The binder covers a mostly helical surface of UPF0235 protein C00003105_00029, from the unclassified ANME-2 cluster, where hydrophobic side chains lie among polar and charged ones, with loops alongside.

Target sequence: MTITDAVKKSSNGVIIDLEVIPESKNVKIISGYNPWRKRITVKLTQPPQKGKANKQLINELSKILMVSESDITLISGQTSHKKTVLIKGMDVKQVLDLLKVFCYE

The binder is a nanobody, starting from this sequence: QVQLQESGGGLVQAGGSLRLSCAASGRTFNIKAMGWFRQAPGTEREFVAAILAAGGVTYYADSVKGRFTISIDKAKNTVYLQMNSLKPEDTAVYYCAAILRGPNGGFSRYWGQGTQVTVSS

Structure prediction before any mutation:
Amino acid sequence: MTITDAVKKSSNGVIIDLEVIPESKNVKIISGYNPWRKRITVKLTQPPQKGKANKQLINELSKILMVSESDITLISGQTSHKKTVLIKGMDVKQVLDLLKVFCYE
Amino acid sequence: QVQLQESGGGLVQAGGSLRLSCAASGRTFNIKAMGWFRQAPGTEREFVAAILAAGGVTYYADSVKGRFTISIDKAKNTVYLQMNSLKPEDTAVYYCAAILRGPNGGFSRYWGQGTQVTVSS
């Protein structure tokens, strides 16, 4: 499984393109990869309403990527399953390595 | 589930060095990564360095690359941060952090109490 196309350099850091499945039984940050949309599939337990799934996404990513939550910005997809986050203070190699370690089992 | 105890902070002149230690106890088998964050007054806690339990791969914030080195003594469940060429902007409370696999497939992050590092000019 190759997630390289979903993780890109930006002028302000690193962008990760995601598809979120809320209200799952378990959290799984990489539950799959959609090669057609080039998005990493993420399962979250929180509902989509009132930004709960968005908050959970940021919280879980901050732990995996070893950054503060304030270093993660949801730059698109506030109300959509297709989300893009910006990560400050990292490069693409660091992000891919951390995702590989924490999420590929 | 884990307890983290930092030590080694203090006052040092610019250009000097310090070595921080963080000893982990409790359910240390589940630790996926350990690292250091820091917080200066009036700022958010920021990432400094991390080391992964598997493979020992290390990561550094850009502001500390080439000056700081993280390492681990697995026998003692202790992570170290060697801080060289210290600058006044490195002044902060330094926090040890550990990331463990949590319930429901997520992750839990544990913090130490912090140790003050003060770099004078």
């Amino acid at each position: 499984m190759t997630i390289t196309d979903a993780v890109k350099k930006s002028s302000n850091g690193v962008i990760i393109d995601l598809e979120v499945i809320p209200e799952s039984k378990n959290v799984k940050i990489i539950s799959g990869y959609n090669p057609w949309r080039k998005r990493i599939t993420v399962k979250l337990t929180q509902p989509p309403q009132k930004g709960k799934a968005n908050k959970q996404l940021i919280n879980e990513l901050s732990k995996i990527l070893m950054v503060s939550e304030s270093d993660i910005t949801l730059i698109s997809g506030q109300t959509s399953h297709k989300k893009t986050v910006l990560i400050k203070g990292m490069d693409v190699k660091q992000v891919l390595d951390l995702l590989k370690v924490f999420c590929y089992e | 589930q884990v307890q983290l105890q930092e030590s080694g902070g203090g006052l040092v002149q610019a250009g000097g060095s310090l070595r921080l230690s963080c000893a982990a106890s409790g359910r240390t088998f589940n630790i996926k990564a350990m690292g250091w964050f820091r917080q200066a007054p009036g700022t958010e806690r920021e990432f400094v360095a991390a080391i992964l339990a598997a493979g020992g791969v290390t990561y550094y914030a850009d502001s500390v690359k080439g000056r700081f080195t993280i390492s681990i003594d697995k026998a003692k469940n202790t992570v170290y941060l060697q801080m060289n060429s210290l600058k006044p902007e490195d002044t902060a409370v330094y926090y040890c952090a550990a990331i463990l696999r949590g319930p429901n497939g997520g992750f839990s992050r544990y913090w130490g109490q912090g140790t003050q590092v003060t770099v004078s000019s």

All structures and outcomes here are computed predictions, with no binding measured at the bench. Numbering is sequential along each chain, without an antibody scheme. Each design is made from the template, the best design so far, and CDR1 to CDR3 are the nanobody's binding loops.

## Design 1

Q: Binder K32 in CDR1 rests on target F102, and L52 in CDR2 lies against target L98, V101 and F102. What do K32R and L52H do?

A: The pair is predicted to be harmless but no improvement, so the template stays. R32 keeps target F102, H52 keeps only target V101, and binder A33 gains contact with F102, perhaps offsetting the loss.

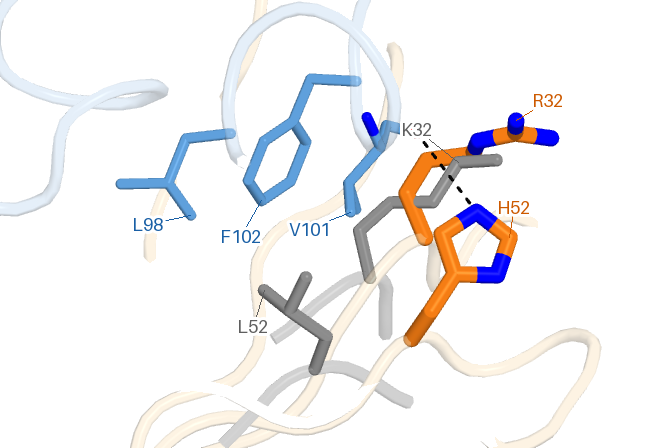
L52H and K32R beside target L98, V101 and F102, with old side chains gray, new ones orange and target residues blue. In every panel, a dashed line is a polar contact in that particular model; the discussion ignores those that don't recur across predictions.

## Design 2

Q: In CDR3, R101 hydrogen-bonds to the backbone of target F102 and forms a salt bridge with target E105, while S108 grazes target K63. How do R101H and S108D fare?

A: The modelled interaction gets weaker, and the binder has no reliable placement. Losing the salt bridge may contribute, but neither edit is tested alone.

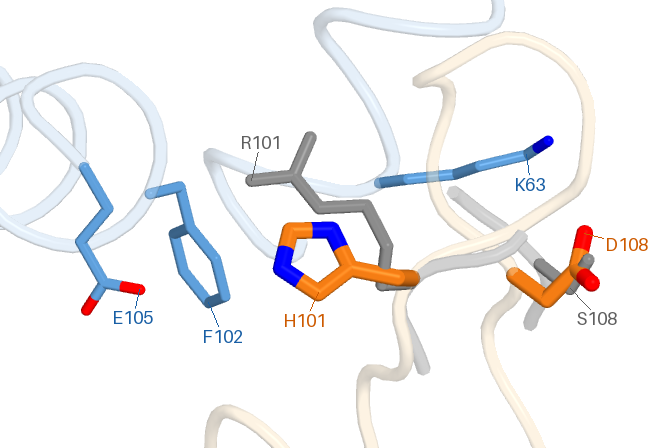
R101H and S108D with target K63, F102 and E105.

## Design 3

Q: CDR3's G105 brushes target N26 and V27, and its neighbour G106 brushes target V27 and E60. What follows from G105D and G106V?

A: They are predicted to destabilize the complex greatly, leaving its arrangement uncertain. The loop may need glycine's flexibility, or the aspartate may be repelled by acidic target residues.

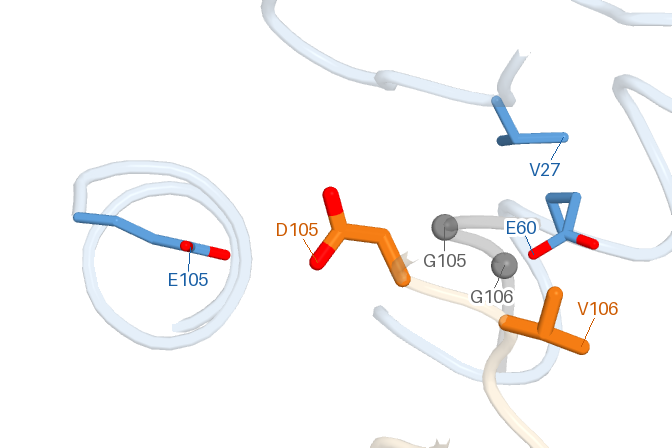
G105D and G106V, laid onto the template's pose, near target V27, E60 and E105.

## Design 4

Q: What about G106R alone, replacing the glycine that skims target V27 and E60?

A: This edit is predicted to be very harmful. No dependable binding position emerges, and a long, charged side chain probably fits poorly here.

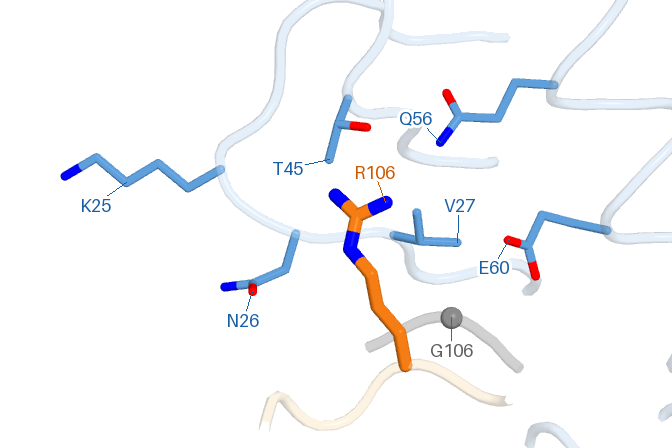
G106R, laid onto the template's pose, near target N26, V27 and E60.

## Design 5

Q: Binder G106 lightly touches target V27 and E60. Binder F107 sits against target K63, I64 and F102, with backbone hydrogen bonds to E60 and K63. What happens with G106T and F107V?

A: The modelled interaction gets stronger, and both edits enter the template. T106 grazes target V27, while V107 keeps the packing without those hydrogen bonds. Binder K32 and R101 gain packing on target V101 and F102 respectively, while binder L52 loses F102 and binder N104 loses a backbone bond to target V27. A smaller hydrophobic residue may let the loop settle better, though either edit could be responsible.

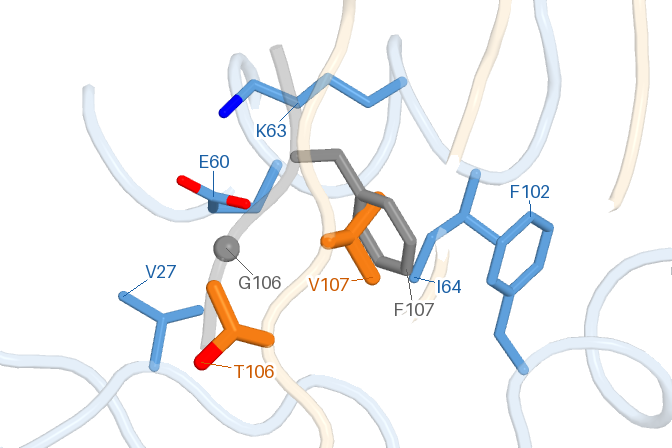
F107V and G106T with target V27, E60, K63, I64 and F102.

## Design 6

Q: Y59 in CDR2 leans on target Q94 and L98, and binder R101 on target F102 and Y104. What comes of Y59L and R101K?

A: Together they are predicted to destabilize the complex. L59 keeps the same partners, but K101 holds only target F102. The lost contact or leucine's smaller surface could explain it.

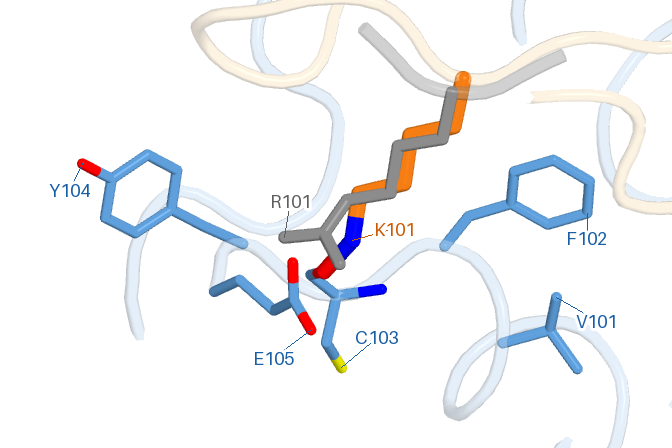
R101K beside target F102, Y104 and E105.

## Design 7

Q: A97 in CDR3 just reaches target M66, and binder V107 nestles against target K63, I64 and F102. How do A97V and V107N affect things?

A: The modelled interaction gets much weaker, with no trustworthy placement. Polar asparagine probably suits this hydrophobic patch poorly, and the added bulk at 97 may crowd its surroundings.

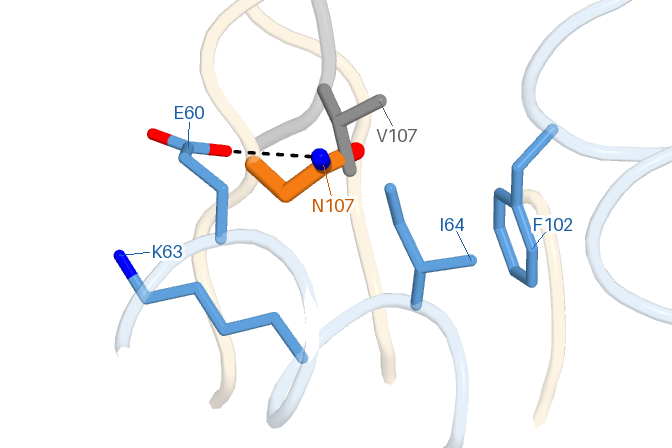
V107N among target E60, K63, I64 and F102.

## Design 8

Q: Binder L52 contacts target V101, and binder T106 grazes target V27. What is the effect of L52V and T106Y?

A: The pair is predicted to be very harmful, and the new contacts are uncertain. Tyrosine may be too large at 106, as arginine seems to be, and valine shortens the reach of position 52.

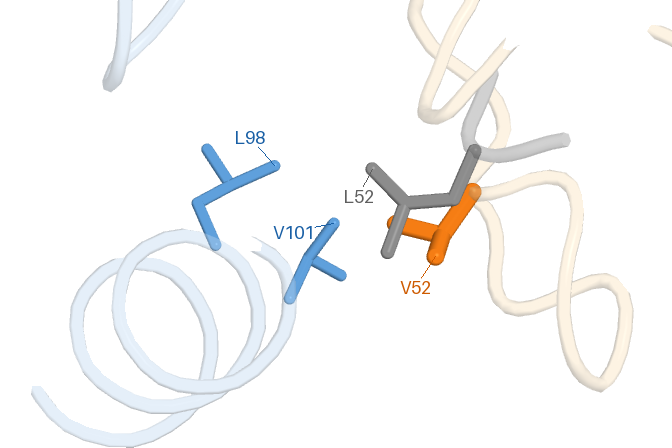
L52V beside target L98 and V101.

## Design 9

Q: A50 in CDR2 meets target M66, while binder R101 lies along target F102 and Y104. What do A50I and R101F bring?

A: They are predicted to destabilize the complex severely. Without a reliable structure, crowding by isoleucine and the loss of a polar side chain at 101 are only candidate explanations.

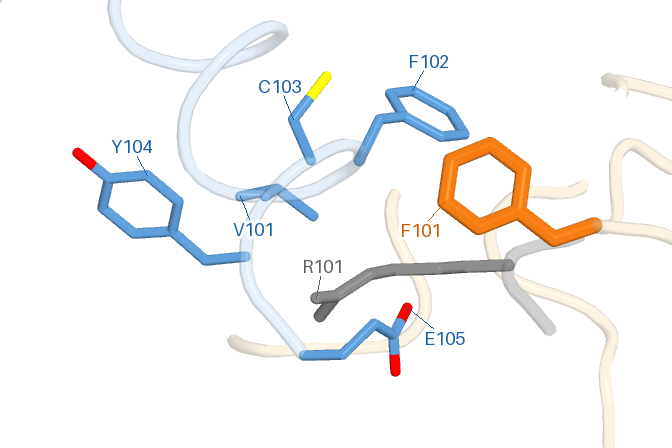
R101F beside target F102, Y104 and E105.

## Design 10

Q: A33 in CDR1 lightly touches target M66, and binder V107 presses on target K63, I64 and F102. How do A33G and V107R turn out?

A: The modelled interaction gets far weaker, and the binder finds no clear position. Arginine would bring bulk and positive charge to a hydrophobic patch beside target K63, while glycine may loosen CDR1.

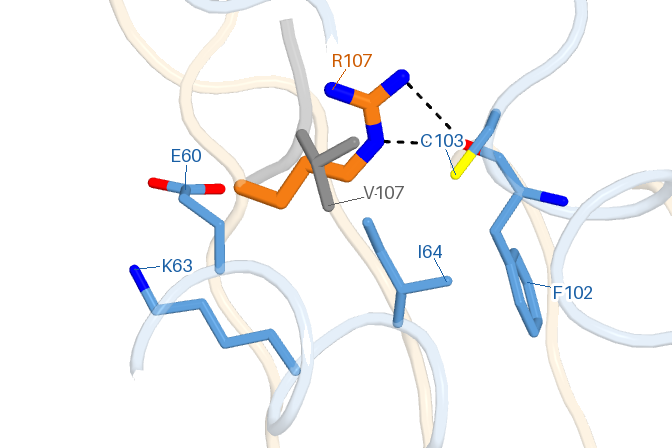
V107R among target E60, K63, I64 and F102.

## Design 11

Q: What does A33T do by itself, where the binder's alanine only brushes target M66?

A: It is predicted to be helpful and joins the template. T33 packs against target M66, although binder Y59 loses target L98. The slightly larger side chain probably fills spare room.

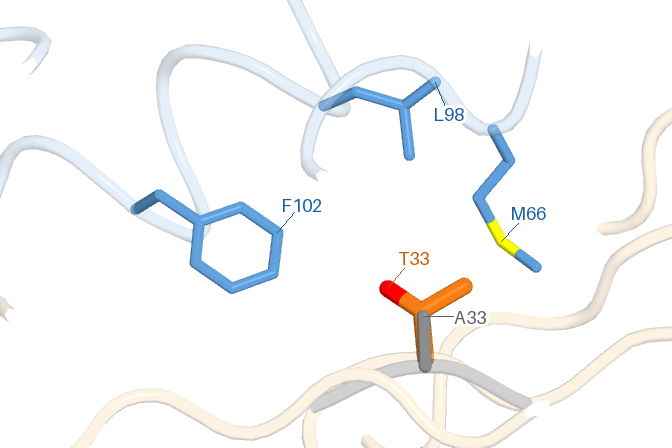
A33T with target M66, L98 and F102.

## Design 12

Q: Binder L52 touches target V101. Binder R101 now lies against target F102, Y104 and E105, hydrogen-bonding to the Y104 backbone. What results from L52I and R101Q?

A: They are predicted to stabilize the complex, and both are carried forward. I52 reaches target L98 as well as V101, while Q101 rests on target F102 and hydrogen-bonds to its backbone. Broader hydrophobic contact, a well-placed amide or both may account for the gain.

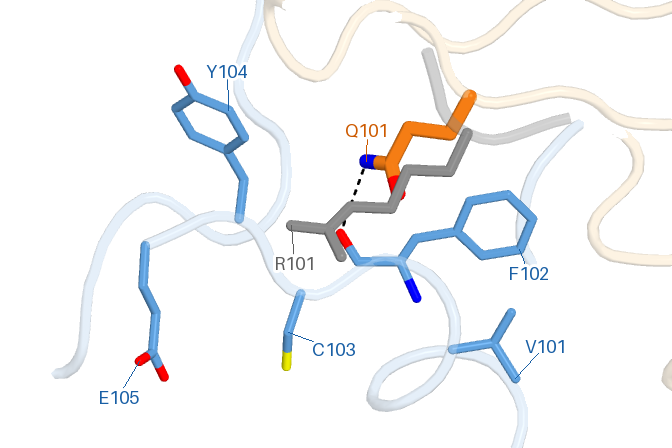
R101Q beside target F102, Y104 and E105.

## Design 13

Q: In CDR3, I99 fits against target K63, M66 and F102, and N104 skims target V27, K28 and Y104. What happens with I99L and N104R?

A: The modelled interaction gets much weaker. L99 keeps its partners, and R104 gains target N26 and a backbone hydrogen bond to target Y104. Binder T33, which in this template rests on target F102, shifts to M66, and binder V107 loses its packing on target K63. These contacts do not readily explain so large a drop.

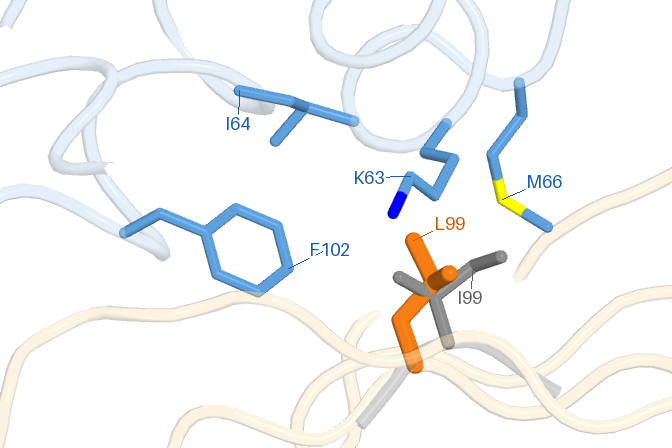
I99L among target K63, I64, M66 and F102.

## Design 14

Q: Binder N104 grazes target V27, K28 and Y104, while R109 in CDR3 hydrogen-bonds to target S62 and lies against target K63. How do N104L and R109Q fare?

A: The pair is predicted to be harmful. L104 brushes target K28 and Y104, and Q109 keeps target K63 but loses the bond to S62. Binder V107 also loses a backbone hydrogen bond it makes to K63 in the template. The missing bonds are a plausible cause.

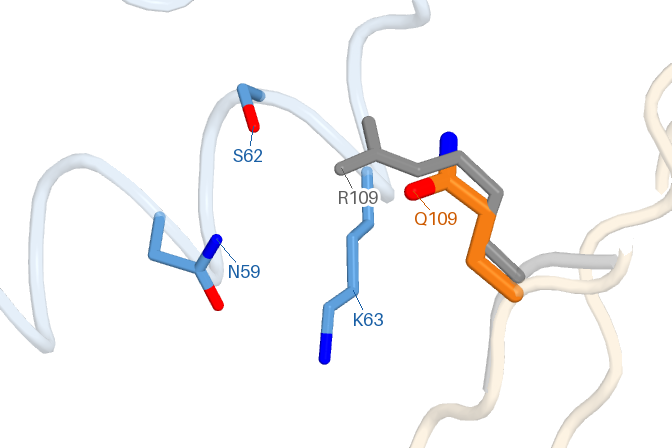
R109Q near target N59, S62 and K63.

## Design 15

Q: Binder Y59 now lies on target Q94 and D97, hydrogen-bonding to D97, and binder R109 engages target S62 and K63. What do Y59S and R109H do?

A: They are predicted to destabilize the complex greatly, and no dependable structure emerges. Both shorter side chains may fail to reach their hydrogen-bond partners.

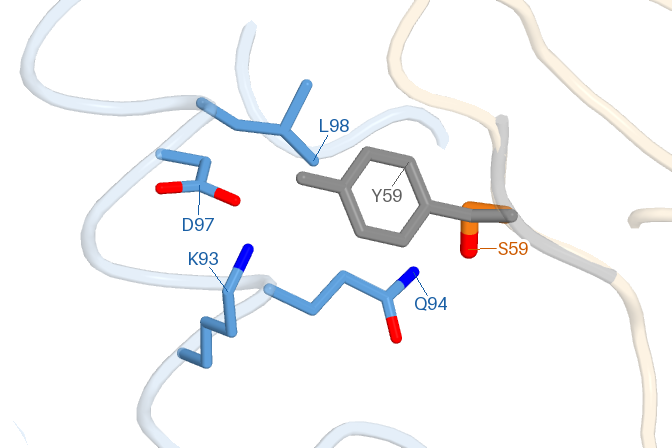
Y59S, laid onto the template's pose, near target Q94, D97 and L98.

## Design 16

Q: What about Y59D alone, replacing the tyrosine that contacts target Q94 and D97?

A: The modelled interaction gets far weaker, leaving the binder's position uncertain. Aspartate lacks the ring's packing surface and would probably be repelled by target D97.

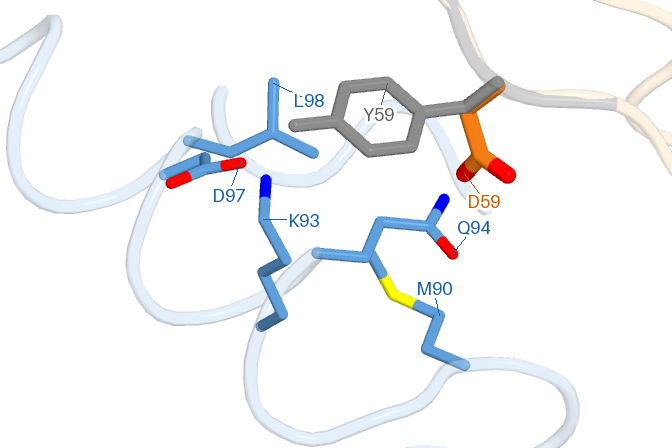
Y59D, laid onto the template's pose, near target K93, Q94, D97 and L98.

## What the target wants

Design 12 is the best overall, carrying A33T, L52I, R101Q, G106T and F107V. Its modelled interaction is much stronger than the starting design's, and its interface is confidently predicted.

Its sequence: QVQLQESGGGLVQAGGSLRLSCAASGRTFNIKTMGWFRQAPGTEREFVAAIIAAGGVTYYADSVKGRFTISIDKAKNTVYLQMNSLKPEDTAVYYCAAILQGPNGTVSRYWGQGTQVTVSS

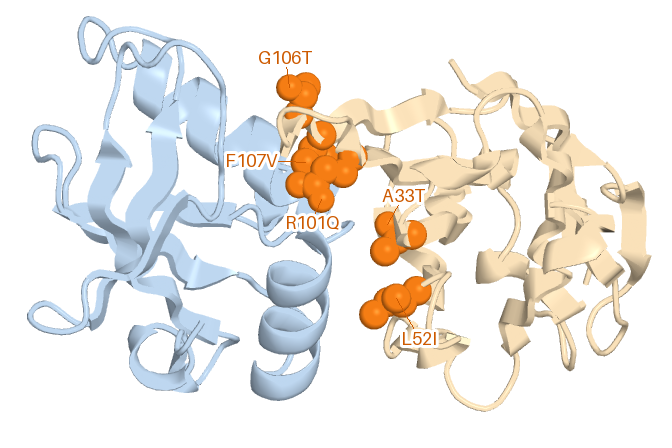
The whole final complex, with the target pale blue, the binder pale orange and side chains that differ from the start as orange spheres.

The predictions favor close packing around target M66 and F102. Binder F37, F47, A50 and I99 surround M66, while binder K32, T33, I99, Q101 and V107 meet F102. The favored side chains are threonine at 33, isoleucine at 52, a compact hydrophobic residue at 107 and a glutamine at 101 that bonds to the target backbone. Only the benefit of A33T is shown in isolation.

Polar contacts complete the modelled interface: binder Y59 with target D97, binder R109 with target S62, and framework E44 and R45 with target S70 and S68 respectively.

The predictions most directly disfavor arginine at binder position 106 and aspartate at 59. Paired edits also suggest keeping G105, I99, Y59 and R109, keeping 50, 97 and 106 small, and avoiding polar or charged side chains at 107.